# Editing a nanobody against a Myxococcota peptidylprolyl isomerase

The target is a peptidylprolyl isomerase from Myxococcota: MGAKHLLVMYAGSRRAPPHVTRSRDEARALAEQALKRAQQGARFEDLVAQYSDEPGAAGRGGDLGRFPKGAMVREFEQALENVAVGALSGVVETPFGFHVIVRTH

The starting nanobody, numbered sequentially along its chain: EVQLVESGGGLVQPGGSLRLSCAASGFTVSNWFMSWVRQAPGKGLEWVSYILGDGGNTNYADSVKGRFTISRDNSKNTLYLQMNSLRAEDTASYYCARIYFLGDLFAVWGQGTLVTVSS

The predicted pose of the binder on its target:
């Protein structure tokens, strides 16, 4: 599998940095906003720079590379299995927060 | 080929210092979730420290906090662990690793470097 993504975290989500203080509901709303902008033609790499809380993501354009089954949490991999190569996911929740995913492989 | 090669281990007295190096090839360390882990003789793996992104977001296990510093040199594509005030319980093989942020698997790790703290 291979993917790019952006991740909107919330206070208390897994591996959230201390500066992330938004609520779970606020995080979902931001991810929904990012998804709508992606669907309207915004460059995904620009959305990663604006929305993603994953450290280092902007420098990779959200790229996760290729990864074996079991490398990512179940919720992420299950959502990705239902996304065609080159397509966007909907908003996907995992223990880390809310994702918008582009399947690359 | 993606590789990590650790160096800088050795024998040191309690209270001493060492700096471990981890040379990366095949990828840019500053773009990834990087970690130091250790394995003491007869024990399981213990997470030591990680560094995330360009923002200098670092974290440490309570057992090393205040004594160890993780850093990187982007010009050399190299990760470091500065270990000060070493104790006998710091004796271990030390590994650097690239890990999947959204999971618990190590994507890449090296062969390790041995640190022995003994009087």

All structures and binding outcomes here are computed predictions, with nothing measured.

## CDR3 and CDR2

The binder with D to E at position 104 and L to I at position 105 is predicted to underperform the starting design. Originally, these CDR3 residues form a salt bridge with target R15 and rest against target A71, respectively. Both edits are conservative, yet the variant cannot be placed reliably on the target.

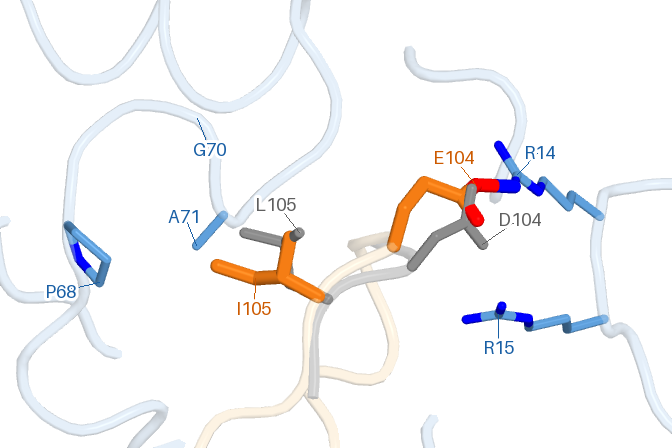
D to E at position 104 and L to I at position 105 near target R15 and A71, with old side chains gray, new ones orange and target residues blue. In every panel, a dashed line is a polar contact in that particular model; the text goes by what most predictions agree on, which may be fewer bonds.

For L to M at position 52, the forecast is little or no change in affinity. This CDR2 residue lies against target P55 either way, suggesting that either hydrophobic chain suits the proline ring. Leucine stays.

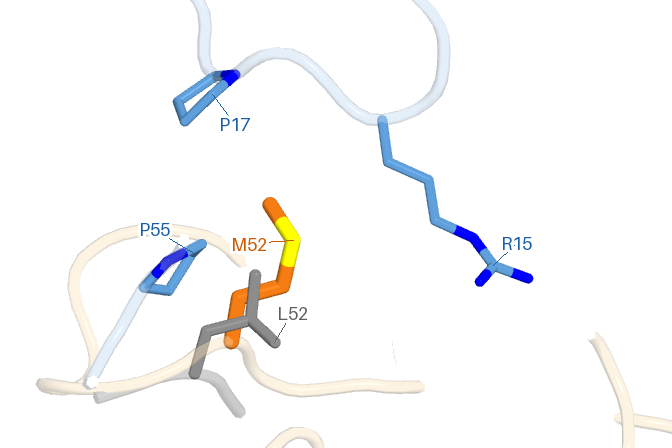
L to M at position 52, with target R15, P17 and P55.

Swapping G to I at position 53 and G to K at position 103 is expected to leave a weaker binder. Binder G53 only grazes target P55 and G56, while binder G103 hydrogen-bonds through its backbone to target R15. The variant has no dependable pose; either site may need glycine's small size or flexibility.

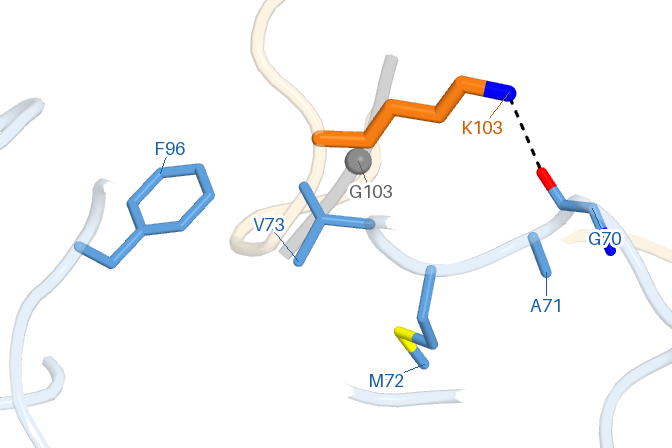
G to K at position 103, with target A71, M72 and V73.

## CDR1 and CDR3 around the target's arginines

The binder with N to Y at position 31 and L to K at position 105 is predicted to outbind the starting design by a wide margin, becoming the best design so far. In CDR1, Y31 keeps the backbone hydrogen bond and packing with target R60 and also touches target G59. Binder K105 meets target G70, where leucine met A71. The broad ring may cover the surface better, but the gain belongs to the pair.

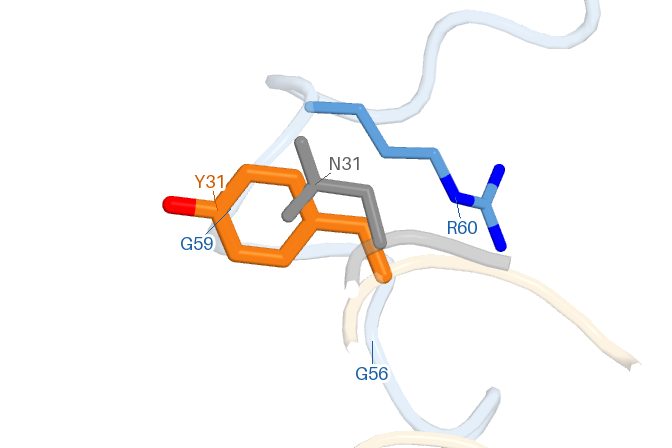
N to Y at position 31, with target G56, G59 and R60.

For F to W at position 101, the forecast is a large loss of affinity. Binder F101 nestles among target M9, R15, E54 and P55, with a backbone hydrogen bond to R15. Tryptophan yields no trustworthy pose, perhaps because its double ring is too bulky here.

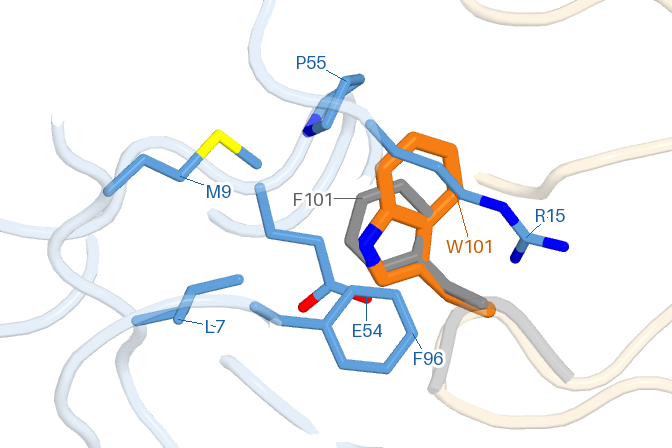
F to W at position 101, with target M9, R15, E54 and P55.

Swapping I to K at position 99 is expected to make a stronger binder, and the edit is kept. The CDR3 isoleucine has no consistent target contact, while lysine sits near target R15. Like charges normally repel, so the contacts do not explain this gain.

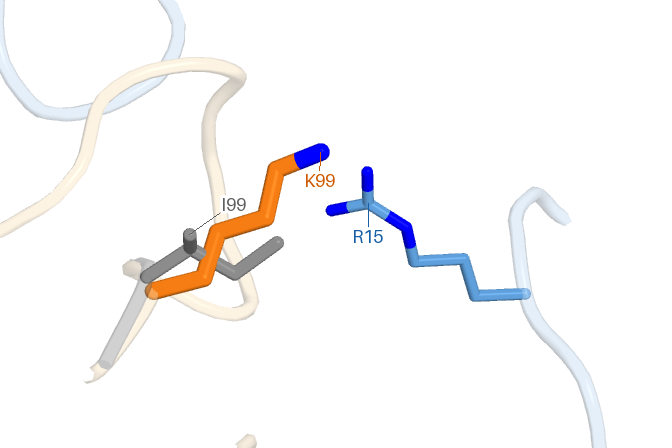
I to K at position 99, with target R15.

The binder with Y to N at position 31 and F to Y at position 33 is predicted to fall far short of the best design so far. Binder N31 retains the contacts with target G59 and R60, and binder Y33 leans on target R15 as phenylalanine did. Losing a ring or adding a hydroxyl could be costly, but the unchanged partners cannot tell us which.

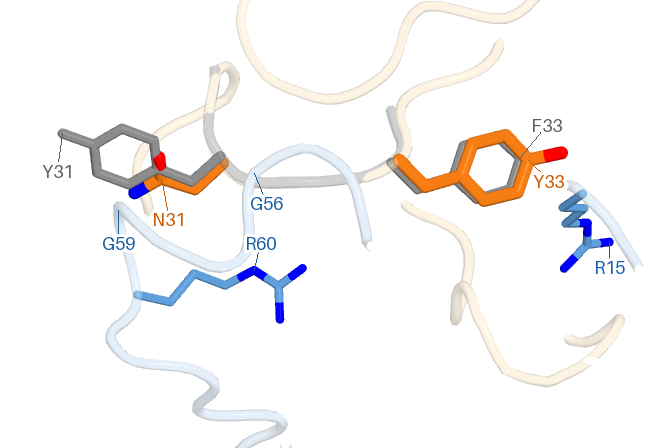
Y to N at position 31 and F to Y at position 33, with target R15, G59 and R60.

## The hydrophobic pocket and target P55

For L to Q at position 52 with L to V at position 102, the forecast is a steep drop in affinity. Binder L102 sits among target H5, M72, F76, F96 and H99, and its backbone hydrogen-bonds to that of target V73. The shorter valine keeps that bond but loses M72 and F76, while polar Q52 on the binder only skims target P55.

Elsewhere, binder Y100 gains a hydrogen bond to the backbone of target R66, and binder K105 reaches target A71. These additions apparently cannot repay the lost hydrophobic packing.

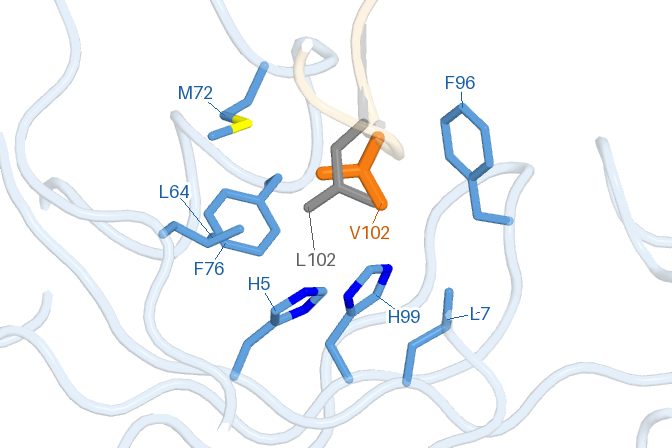
L to V at position 102, with target H5, M72, F76, F96 and H99.

Swapping L to D at position 52 and Y to T at position 100 is expected to leave a much weaker binder. Binder Y100 lies against target F67, A71 and M72, a nonpolar patch that threonine may be too small to cover. Aspartate, meanwhile, puts a charge where leucine touched target P55. Without a reliable pose, both explanations are tentative.

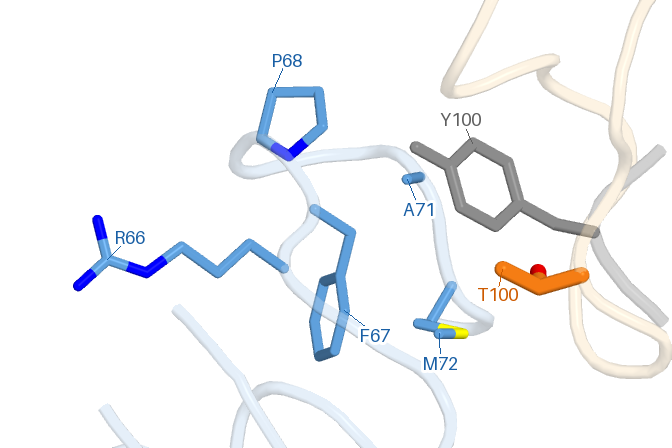
Y to T at position 100, with target F67, A71 and M72.

The binder with L to W at position 102 and K to N at position 105 is predicted to trail the best design so far by a long way. Its placement is uncertain, so the fate of the pocket contacts and of lysine's contact with target G70 is unknown. Tryptophan may overfill the space that leucine occupies, though the asparagine could also contribute.

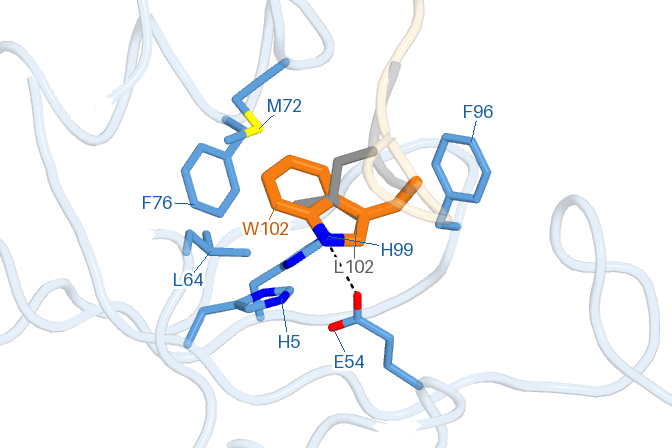
L to W at position 102, with target H5, M72, F76, F96 and H99.

## Charges near target R60, R15 and R14

For Y to R at position 31, the forecast is a loss of affinity. Arginine preserves the packing against target G59 and R60 and the backbone hydrogen bond, so side-chain character probably matters. A neutral aromatic ring is plausibly a better neighbor for R60 than another positive charge.

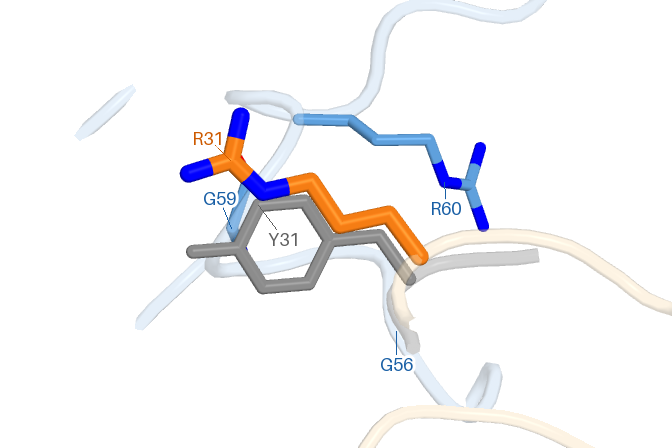
Y to R at position 31, with target G56, G59 and R60.

Swapping F to R at position 33 and K to D at position 99 is expected to weaken binding greatly. Binder F33 rests on target R15, with binder K99 close by. Aspartate looks like a natural partner for R15, but the accompanying edit replaces a ring with a potentially repelling charge. No convincing pose emerges, and the effects cannot be separated.

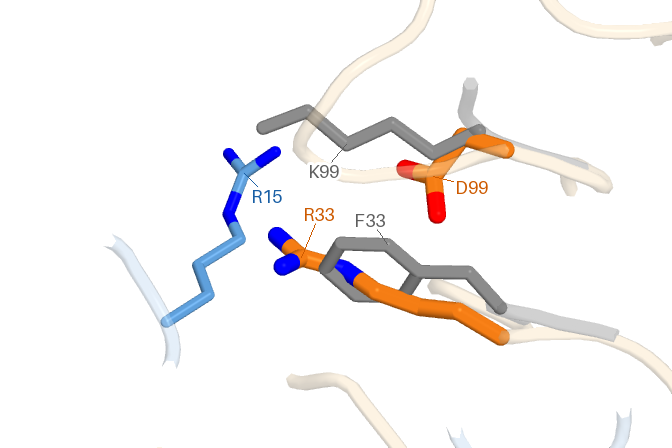
F to R at position 33 and K to D at position 99, overlaid on the earlier design's pose beside target R15.

The binder with D to Y at position 104 is predicted to underperform the best design so far. In that design, binder D104 forms salt bridges with target R14 and R15. Tyrosine offers only a hydrogen bond to R14, so lost charge pairing is the likely cost.

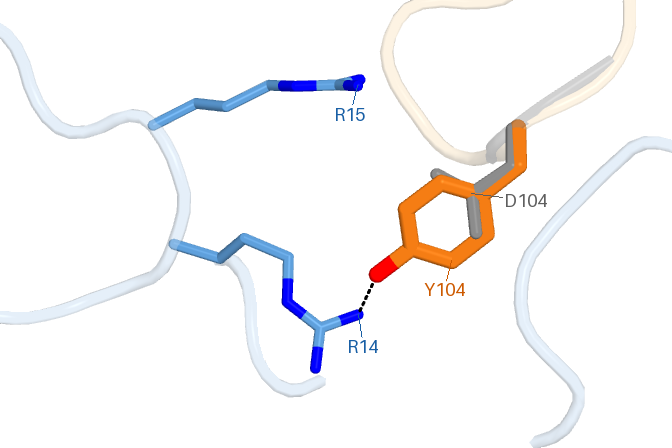
D to Y at position 104, with target R14 and R15.

## The middle of CDR3 and its surroundings

For F to M at position 101, the forecast is lower affinity. Methionine keeps the backbone hydrogen bond to target R15 and the contact with E54, but trades packing against target M9, R15 and P55 for R60 and L64. Binder Y100 also picks up target P68, while binder K105 leaves target G70. A flexible chain seems a poor substitute for the flat ring.

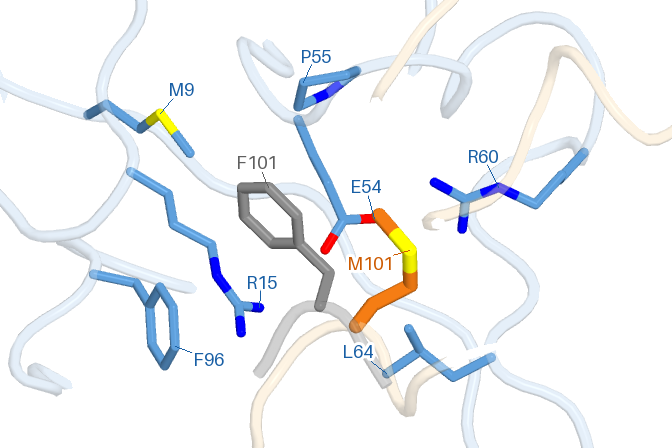
F to M at position 101, with target M9, R15, E54, P55, R60 and L64.

Swapping G to W at position 53 and G to E at position 103 is expected to leave a far weaker binder. As with the earlier edits to these glycines, the variant has no clear placement. Added side chains might crowd target P55 and G56 or disturb the backbone hydrogen bond to target R15.

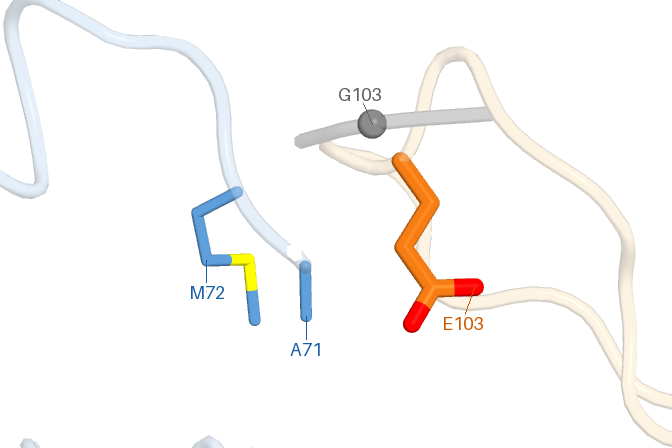
G to E at position 103, with target A71 and M72.

The binder with F to Y at position 101 is predicted to bind less well than the best design so far. Tyrosine keeps the same packing partners and the backbone hydrogen bond to target R15, so the contacts give no obvious cause. Its hydroxyl may be costly to bury.

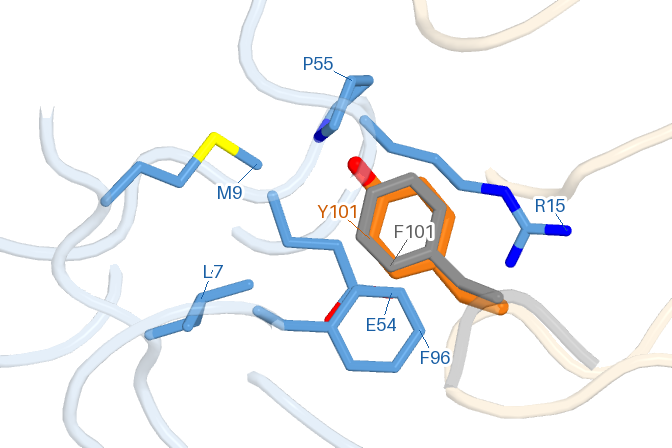
F to Y at position 101, with target M9, R15, E54 and P55.

For N to L at position 57 with F to Y at position 106, the forecast is a gain in affinity, and both edits are kept. In CDR2, L57 reaches target P17, whereas asparagine had no stable partner. Binder position 106 makes no lasting target contact with either ring. The new hydrophobic contact is the more visible explanation, but no variant tests it alone.

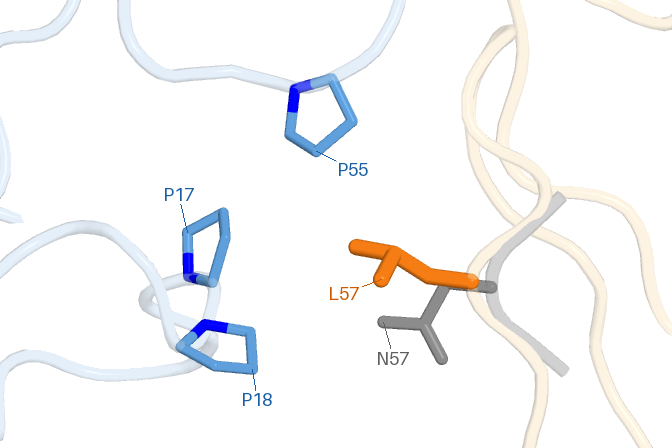
N to L at position 57, with target P17, P18 and P55.

## The whole interface

The overall best design carries N to Y at position 31, N to L at position 57, I to K at position 99, L to K at position 105 and F to Y at position 106. It is predicted to bind far better than the start, and its interface is modeled with confidence.

Its sequence: EVQLVESGGGLVQPGGSLRLSCAASGFTVSYWFMSWVRQAPGKGLEWVSYILGDGGLTNYADSVKGRFTISRDNSKNTLYLQMNSLRAEDTASYYCARKYFLGDKYAVWGQGTLVTVSS

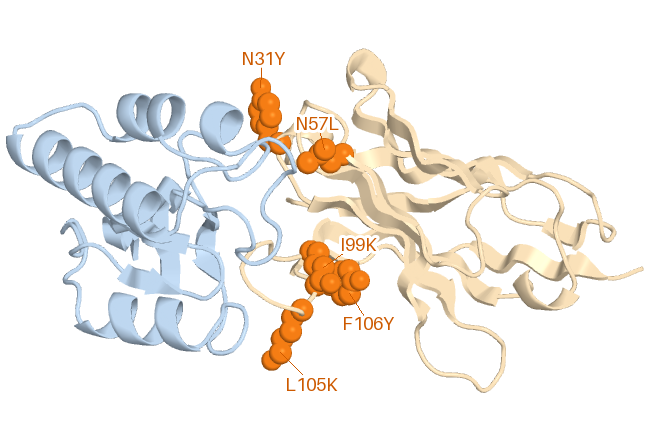
The final complex, with the target pale blue, the binder pale orange and side chains that differ from the start as orange spheres.

The predictions favor a binder with a closely fitted hydrophobic CDR3: Y100 against target F67, A71 and M72, F101 among target M9, R15, E54 and P55, and L102 in the pocket containing target F76 and F96. The evidence is clearest at position 101, where phenylalanine beats tryptophan, methionine and tyrosine in single edits.

Around that core, they favor aromatic binder residues Y31 and F33 against target R60 and R15, respectively, and binder D104 paired with target R14 and R15. In CDR2, leucine or methionine at position 52 suits target P55. Binder K99 is favored for reasons the contacts leave open, while binder L57, K105 and Y106 are supported only as parts of paired edits.

The predictions argue against arginine at binder position 31 and against trading the charge at 104 for a ring. Less directly, paired edits warn against resizing binder L102, shrinking Y100, making position 52 polar or replacing the glycines at 53 and 103.